Antibody Fv designs against a plasmid stabilization protein

The target is a plasmid stabilization protein from Verrucomicrobiota, possibly a single domain of it: MTREVRLSAQVIAFAKRLAPEPRRALKQGLKGLQQERGDIRALEANLSGYYRLRVGRHRIIFSYGADGAIDAVFIEERQLVYELFEAQFIKRLKS

The starting Fv, with its heavy chain (HC) and light chain (LC) each numbered sequentially: VH: EVQLVESGGGLVQPGRSLRLSCAASGFTFDIYGMHWARQVPGKGLEWVSGIDQLDDSTEYADSVKGRFAMSRDNAKNSLYLEMNSLRTEDTALYYCAKRPGGLITDSYSYMDVWGQGTTVTVSS VL: DIQMTQSPSSLSASVGDRVTITCRASQSIDKRLSWYQQKPGKAPKLLINSGKNLQSGVPPWFSGSGSGTDFTLTISSLQPEDFATYYCQQSNNERPTFGQGTKVEIK

Modelled complex:
């Protein structure tokens, strides 16, 4: 079973700032998500309903769309990803 | 309005080179994968090459691999096809085309917007 | 590469006719098939993605069906503007391939 993986503009812009080696690793991790493969965990509490994929130093936040596709919505380094996503997620809800 | 406008076609002799350009407008160019396709007048469509938006990796049809090189310049919203060692069978109308959404390249390689095409004729 | 075979290569029909065009893949492509319409002197226009999903602005008398290896484009009531050549295209991998086309002509 292969799922469509859709990338947000934030994920693409972040990827373009990476050096070639981590960018290749990220692309391979995102391709693996099509078969739900990789270091995946469900998130809890305020981020319940989201998942994270680990690729090296980076964490990709994703969720499932109503059509069964995977939406990769946010990426950051492990130290910041949850804080920044939660801040951005709260800002988006208030808009 | 999404628009794709190809240019750079012309008449060239076999063994020579030509560079095609595609100017994109009406969308955020750098977040989409892109394709080149071609069509001999009165005949069917043939995919030529594709380029992804993450690391600019490319794929080519076997008929052009090693001779054609696809690239993009996101600052100029432009797509390029360098065609080397041209053969008479490369004579065709060449289209650039946009991939839908921010899709990872491996699963959904259909083309939601096409340009008008530019003609390449390879003849002695 | 995945080979795509269309049937028929051409057909003649009258306005109001029901037209069916089939496309067969050499191996399973799940639902990853697109249909394009091309009128003389014009670029291809995407009609359907993923086997059955109509693009915005495509008339409701177009429909798509099938999965795996066998797919059908149906024009339930042919209109004067629908005389064109139709192509299928698999999108199952990075190397898309097209069917050879089906020309729909006025009878």
């Amino acid at each position: 079973m292969t799922r469509e993986v859709r990338l947000s503009a934030q994920v693409i812009a972040f990827a373009k700032r990476l050096a070639p080696e981590p960018r290749r690793a990220l692309k391979q991790g995102l391709k693996g998500l099509q078969q739900e493969r990789g270091d995946i965990r469900a998130l809890e509490a305020n981020l319940s309903g989201y998942y994270r994929l680990r690729v090296g130093r980076h964490r990709i936040i994703f969720s499932y769309g109503a059509d069964g596709a995977i939406d990769a919505v946010f990426i950051e380094e492990r130290q910041l990803v949850y804080e920044l996503f939660e801040a951005q997620f709260i800002k988006r809800l208030k808009s | 309005e999404v628009q794709l406008v190809e240019s750079g076609g012309g008449l060239v002799q076999p063994g020579r080179s030509l560079r095609l350009s595609c100017a994109a407008s009406g969308f955020t160019f750098d977040i989409y994968g892109m394709h080149w396709a071609r069509q001999v007048p009165g005949k069917g469509l043939e995919w030529v090459s594709g380029i992804d938006q993450l690391d600019d990796s490319t794929e080519y049809a076997d008929s052009v691999k090693g001779r054609f090189a696809m690239s993009r310049d996101n600052a100029k919203n432009s797509l390029y096809l360098e065609m080397n060692s041209l053969r008479t069978e490369d004579t065709a109308l060449y289209y650039c085309a946009k991939r839908p959404g921010g899709l990872i390249t491996d699963s959904y390689s259909y083309m939601d917007v096409w340009g008008q095409g530019t003609t390449v004729t390879v003849s002695s | 590469d995945i080979q795509m075979t269309q049937s028929p290569s051409s057909l003649s029909a009258s306005v109001g006719d029901r037209v069916t065009i089939t496309c067969r893949a050499s191996q399973s492509i799940d639902k990853r098939l697109s249909w394009y319409q091309q009128k003389p002197g014009k670029a291809p226009k995407l009609l359907i993605n993923s086997g059955k999903n109509l693009q915005s602005g495509v008339p409701p008398w177009f429909s798509g069906s099938g999965s795996g290896t066998d797919f059908t484009l149906t024009i339930s009531s042919l209109q004067p503007e629908d005389f064109a050549t139709y192509y299928c295209q698999q999108s199952n991998n990075e190397r898309p391939t097209f069917g050879q086309g089906t020309k729909v002509e006025i009878k």

All structures and binding effects described here are computed predictions, not measurements.

Design 1. Problem: What do HC I31L, Q53V and G102Q do to the starting Fv? Solution: The variant is predicted to bind more tightly. In CDR-H1, HC L31 keeps isoleucine's contact with target I12 and also reaches A9, while HC V53 in CDR-H2 packs against I12 as glutamine did. In CDR-H3, HC Q102 retains glycine's backbone pairing with target L7, and its side chain adds a hydrogen bond to that backbone and contact with I12. HC L103 loses touch with target E4. Fuller cover of hydrophobic I12 may explain the gain, though no substitution is isolated. This design becomes the current lead.

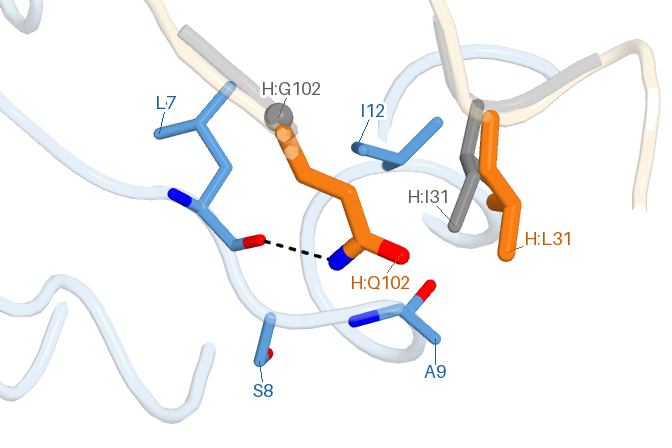
HC G102Q and I31L beside target L7, S8, A9 and I12, with old side chains gray, new ones orange and target residues blue. In every panel, a dashed line is a polar contact in that particular model; the description keeps to bonds found in a majority of the models.

Design 2. Problem: How does the current lead respond to HC L103N and I104L with LC N93S? Solution: The set is predicted to be harmless but no better, so the lead stands. HC N103 trades leucine's packing on target R6 for contact and a hydrogen bond with E4. HC L104 keeps target L30 and adds packing on V5 and L7, but lacks isoleucine's backbone bond to V5. LC position 93, in CDR-L3, makes no lasting contact either way.

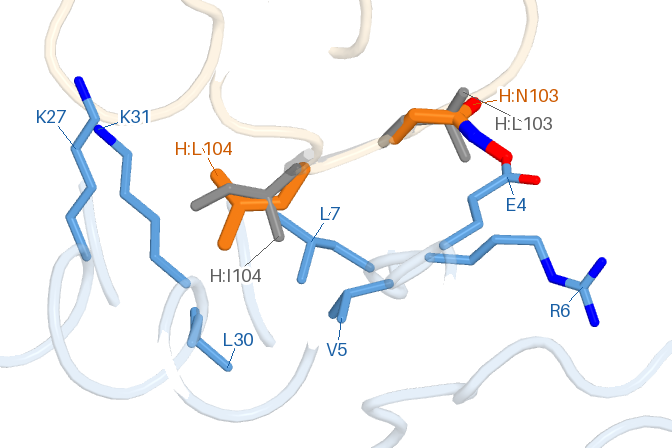
HC I104L and L103N with target E4, V5, R6, L7, K27, L30 and K31.

Design 3. Problem: What about HC L103N and I104L alone? Solution: Predicted binding is again essentially unchanged, and the pair is not kept. HC N103 makes the same exchange of target R6 for E4. HC L104 now preserves the backbone bond to target V5 and nestles against V5, L30, K31 and Q34. The LC substitution evidently mattered little.

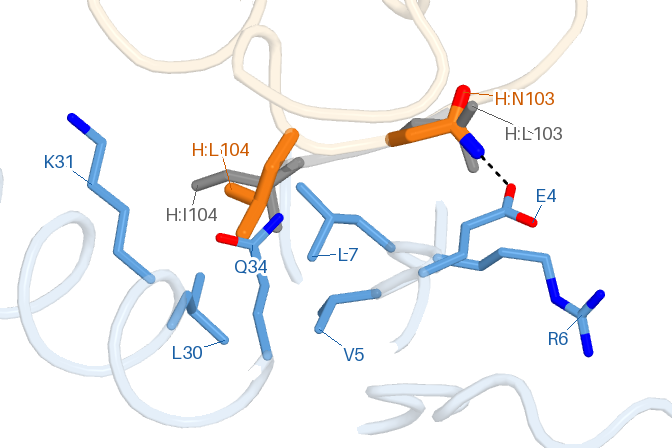
HC I104L and L103N with target E4, V5, R6, L7, L30, K31 and Q34.

Design 4. Problem: What follows from HC D55S, I104P and D106F? Solution: By the model, this variant is far less likely to bind, and no reliable complex emerges. In the current lead, HC D55 forms a salt bridge with target K27, HC I104 pairs with the backbone of target V5, and HC D106 only grazes target K31 and Q34. Serine has no charge and proline no backbone NH, so either could remove an anchor.

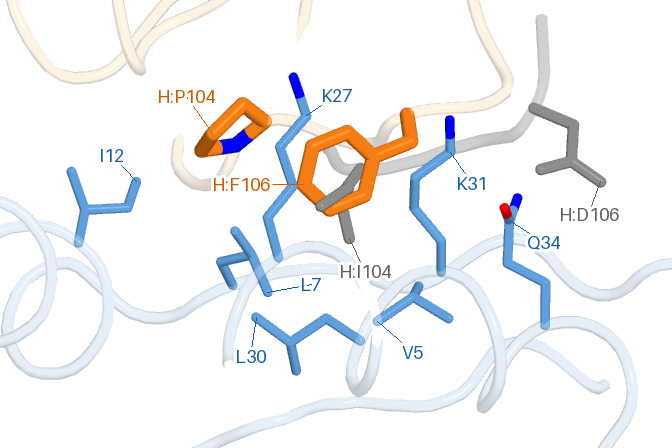
HC I104P and D106F, laid onto the earlier design's pose, near target V5, L7, L30, K31 and Q34.

Design 5. Problem: Do HC I104L and T105S change anything? Solution: They are predicted to be tolerated, without displacing the current lead. HC L104 packs against target V5, L30, K31 and Q34, though without the backbone bond to V5. HC S105 gives up threonine's faint contact with target E4 and V5, while HC L103 regains E4. This threonine's methyl group seems dispensable here.

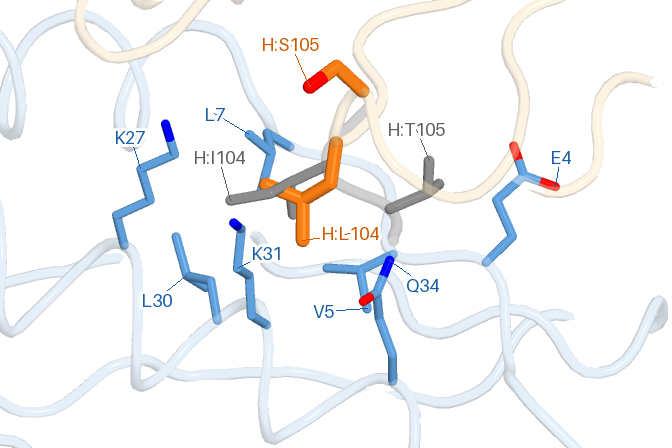
HC I104L and T105S with target E4, V5, L7, K27, L30, K31 and Q34.

Design 6. Problem: How do HC D52W, D55E and I104F fare? Solution: They are predicted to be severely damaging, leaving the Fv with no dependable placement. In the current lead, both CDR-H2 aspartates form salt bridges with target K27. Tryptophan removes one charge and adds bulk, while glutamate extends the other's reach. Phenylalanine may also crowd the space that HC I104 occupies beside target L30.

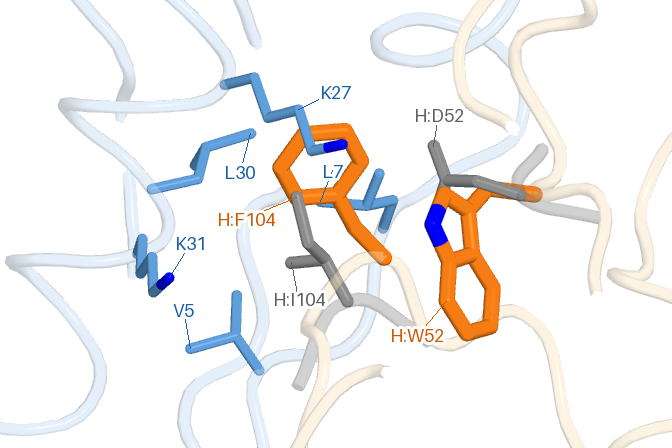
HC I104F and D52W with target V5, L7, K27, L30 and K31.

Design 7. Problem: What is the effect of HC L31S, L54I and I104P? Solution: The Fv is predicted to bind much more weakly, and it shifts on the target. HC S31 loses target A9 and scarcely reaches I12. HC I54 keeps target K27 but loses leucine's contacts with L7 and I12. HC P104 leaves target V5 and L30, merely brushing K27 and K31. HC L103 and T105 find new contacts at target Q34, but these apparently cannot replace the hydrophobic packing and backbone pairing.

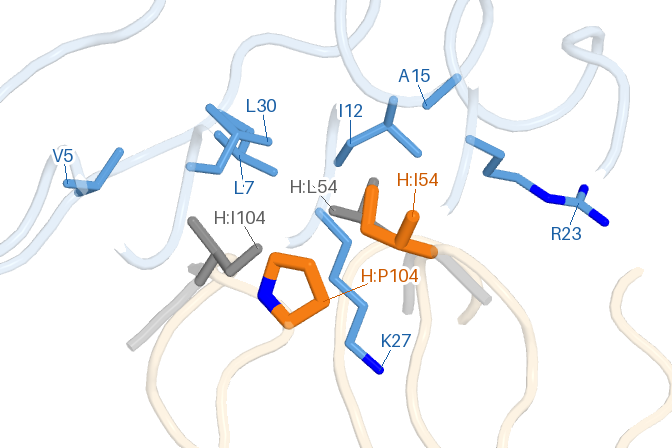
HC L54I and I104P with target V5, L7, I12, A15, R23, K27 and L30.

Design 8. Problem: What happens with serine at two sites, HC L31S and D106S? Solution: This pair is predicted to impair binding. HC S31 again retreats from target A9 and I12, and HC V53 also loses I12. HC S106 gives up only aspartate's marginal contacts with target K31 and Q34. Uncovering the hydrophobic helix face at I12 is therefore the likelier cause.

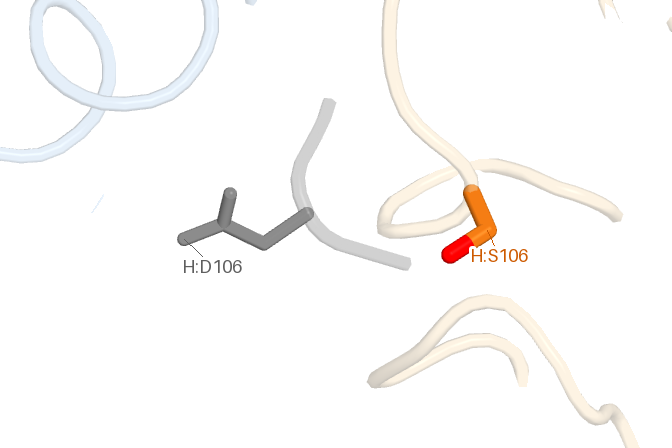
HC D106S, with the old binder laid onto the new pose and no target residue near enough to be drawn.

Design 9. Problem: Where do HC L103F and LC E94D leave the current lead? Solution: Predicted binding stays about level, and neither is adopted. The ring of HC F103 spans target E4 as well as R6, while the shorter LC D94 loses glutamate's salt bridge to target K31. HC V53 swaps packing on target I12 for a backbone hydrogen bond to K16, and HC D55 picks up target R23. The lost bridge is either minor or offset.

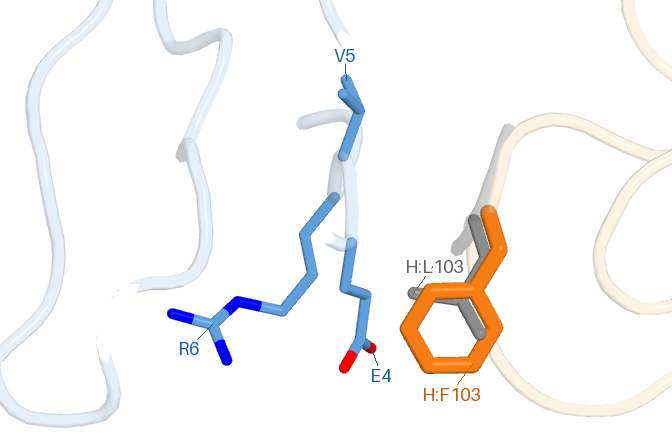
HC L103F with target E4, V5 and R6.

Design 10. Problem: What comes of HC V53A, T105F and D106N? Solution: The model makes this variant less likely to bind. HC A53 loses target I12, and HC N106 has no stable partner. HC F105 spreads over target K27, L30, K31 and Q34, which threonine did not. However, HC L54 exchanges target L7 for A15, and HC L103 loses target R6. The ring may gain its helix contacts at the expense of the target's strand.

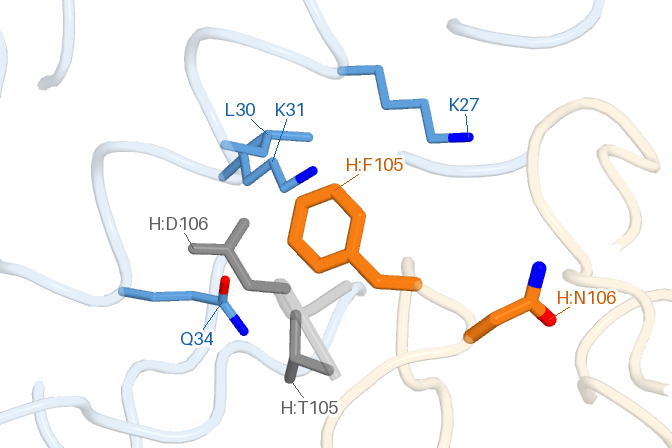
HC T105F and D106N near target K27, L30, K31 and Q34, with the old binder laid onto the new pose.

Design 11. Problem: How does the interface take HC L31W and T105Q with LC E94Q? Solution: The combination is predicted to be very harmful, and no credible pose is found. Tryptophan may be too large for the site on target A9 and I12 that HC L31 fills. HC Q105 lengthens a side chain that was hardly engaged, and LC Q94 removes the charge facing target K31. Their effects cannot be separated.

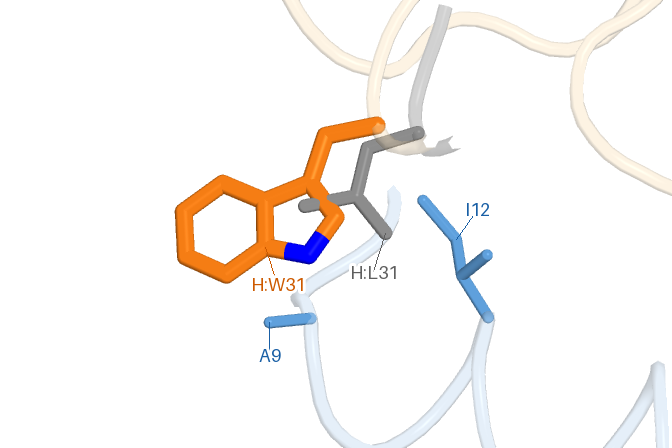
HC L31W with target A9 and I12.

Design 12. Problem: What do HC V53L, T105A and D106R bring? Solution: Much weaker binding is predicted. HC L53 still packs on target I12 and adds a backbone hydrogen bond to K16. HC A105 loses threonine's faint contacts, and HC R106 just grazes target Q34. These small changes do not explain the drop. One possibility is repulsion, since arginine puts a positive charge where aspartate lay near target K31.

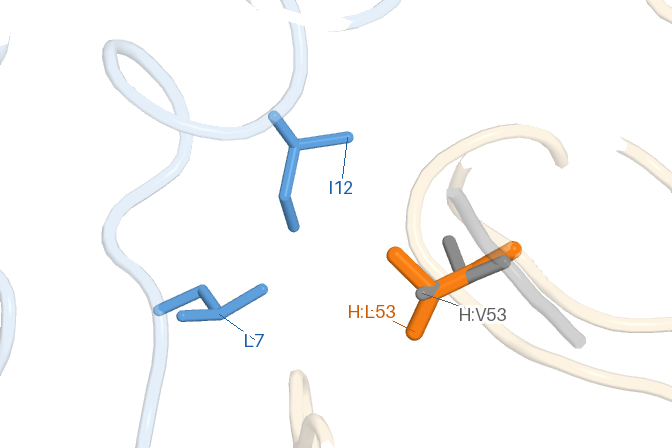
HC V53L with target L7 and I12.

Design 13. Problem: What results from three leucines in CDR-H3, HC P100L, I104L and D106L? Solution: They are predicted to improve binding, and this design becomes the current lead. HC L104 keeps the backbone bond to target V5 and contact with L30, adding packing on V5, L7 and K31. HC T105 now rests against target K31 too. Neither HC L100 nor L106 holds a steady target contact. Since I104L brought no predicted gain in designs 2, 3 and 5, these two may help indirectly, perhaps by reshaping the loop.

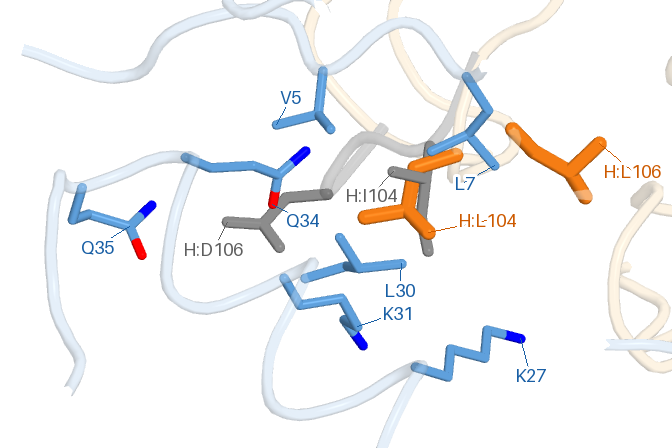
HC I104L and D106L with target V5, L7, K27, L30, K31, Q34 and Q35.

Design 14. Problem: How does this lead respond to HC L103N with LC D30S and K52S? Solution: The substitutions are predicted to be harmless, with no clear gain, and are left behind. HC N103 again moves from target R6 to a hydrogen bond with E4, and HC Q102 picks up packing on target I12. The LC positions, in CDR-L1 and CDR-L2, have no persistent target contact before or after.

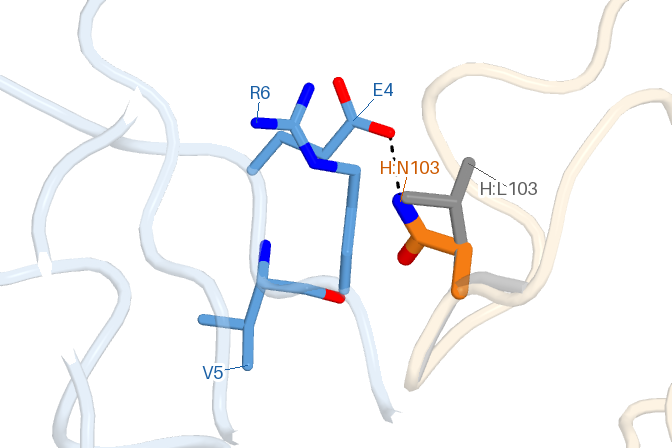
HC L103N with target E4, V5 and R6.

Design 15. Problem: What is the outcome of HC L54W, L103F and T105Q? Solution: The model predicts far weaker binding. HC W54 keeps target L7 and K27 and adds A15, R23, L26 and L30, but loses I12. HC F103 touches target V5 as well as R6, while HC Q105 loses threonine's contact with target K31. Because L103F appeared in the tolerated design 9, suspicion falls on the other two. Tryptophan may touch more residues yet fit less well.

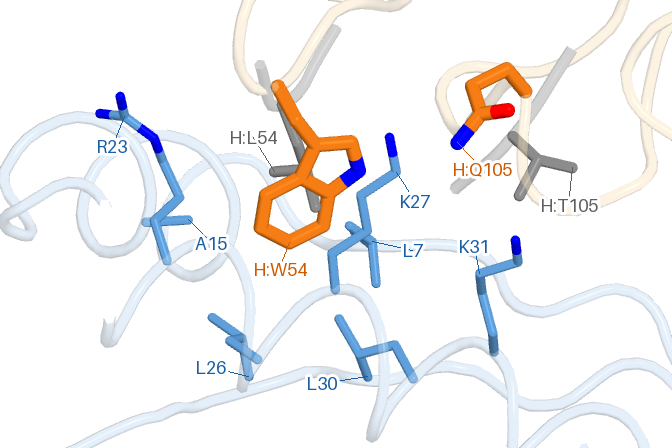
HC L54W and T105Q with target L7, A15, R23, L26, K27, L30 and K31.

Design 16. Problem: What do two asparagines, HC D52N and T105N, do? Solution: They are predicted to be highly damaging, with no trustworthy complex. HC N52 resembles aspartate in shape but cannot form its salt bridge with target K27, which suggests that the charge matters. HC N105 also replaces the threonine resting on target K31 and may share responsibility.

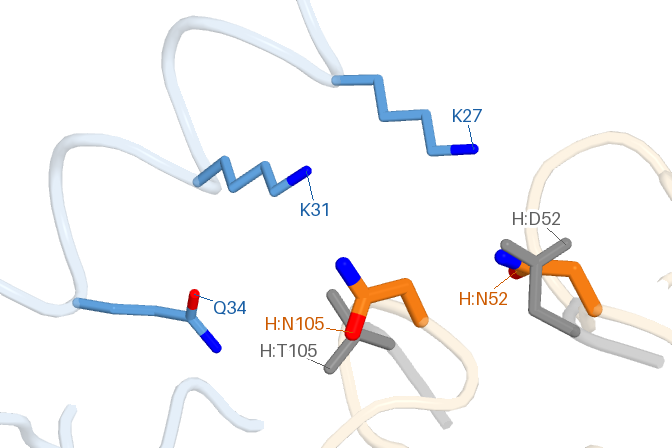
HC T105N and D52N with target K27, K31 and Q34.

Design 17. Problem: What happens with HC D52T, L54F and Y108R? Solution: Binding becomes far less likely by the model, which cannot settle on a pose. HC T52 removes a charge facing target K27, and HC F54 puts a rigid ring where leucine fitted among target L7, I12 and K27. HC R108 replaces a tyrosine packed on target R3 and E4, bringing positive charge near R3. Any of these could contribute.

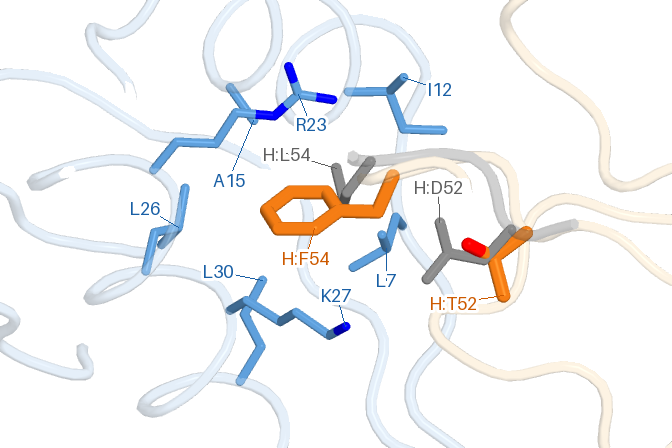
HC L54F and D52T with target L7, I12, A15, R23, L26, K27 and L30.

Design 18. Problem: How do HC R99N and L103N affect the current lead? Solution: The pair is predicted to be advantageous and is carried forward. HC N103 exchanges packing on target R6 for a hydrogen bond to E4, while HC position 99 has no steady target contact as either residue. L103N gave no predicted gain in earlier combinations, so R99N or the pairing may be responsible. Removing a positive charge could suit this lysine-rich surface, but the contacts do not establish that.

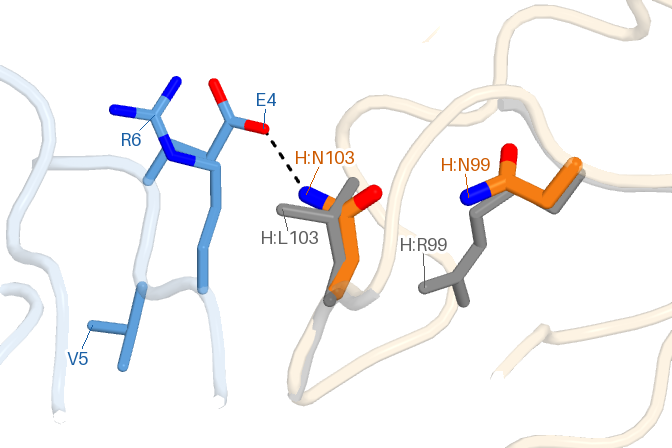
HC L103N and R99N with target E4, V5 and R6.

Design 18 is the best overall and is predicted to bind much more tightly than the starting Fv, with a confidently modelled interface. It carries HC I31L, Q53V, R99N, P100L, G102Q, L103N, I104L and D106L, with the LC unchanged.

The final sequence is: VH: EVQLVESGGGLVQPGRSLRLSCAASGFTFDLYGMHWARQVPGKGLEWVSGIDVLDDSTEYADSVKGRFAMSRDNAKNSLYLEMNSLRTEDTALYYCAKNLGQNLTLSYSYMDVWGQGTTVTVSS VL: DIQMTQSPSSLSASVGDRVTITCRASQSIDKRLSWYQQKPGKAPKLLINSGKNLQSGVPPWFSGSGSGTDFTLTISSLQPEDFATYYCQQSNNERPTFGQGTKVEIK

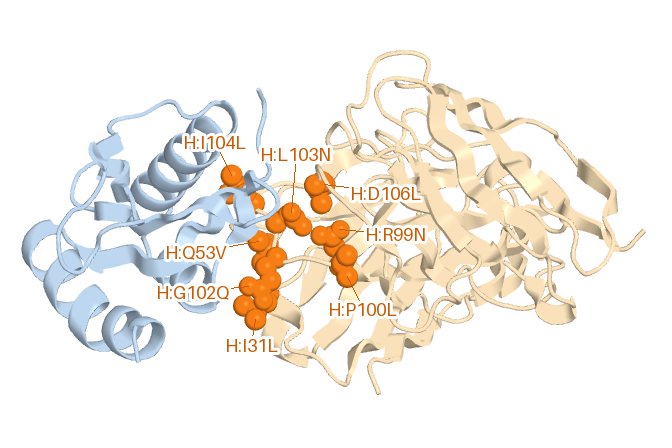
The whole final complex, with the target pale blue, the binder pale orange and side chains that differ from the start as orange spheres.

For this target, the predictions favor acidic side chains facing its lysines: HC D52 and D55, supported by HC S57, at target K27, and HC D30 at target K16. They favor medium-sized aliphatic residues on the hydrophobic patches, with HC L31 and V53 on target I12, HC L54 on target L7, and HC L104 between the target's V5 and L7 and the helix bearing L30 and K31. CDR-H3 pairs with the target's strand through the backbones of HC Q102 and L104. Beside them, HC T105 rests on target K31, HC N103 and Y108 engage target E4, and LC R32 bonds to the backbone of target T2. HC position 103 accepts leucine, phenylalanine or asparagine, and HC positions 99, 100 and 106 may matter without steady contact.

The predictions argue against removing the charge at HC 52, proline at HC 104, aromatic rings at HC 31, 54 or 104, serine at HC 31, residues larger than threonine at HC 105, and arginine at HC 106. Each was tried only alongside other substitutions, so these cautions are inferences from combinations.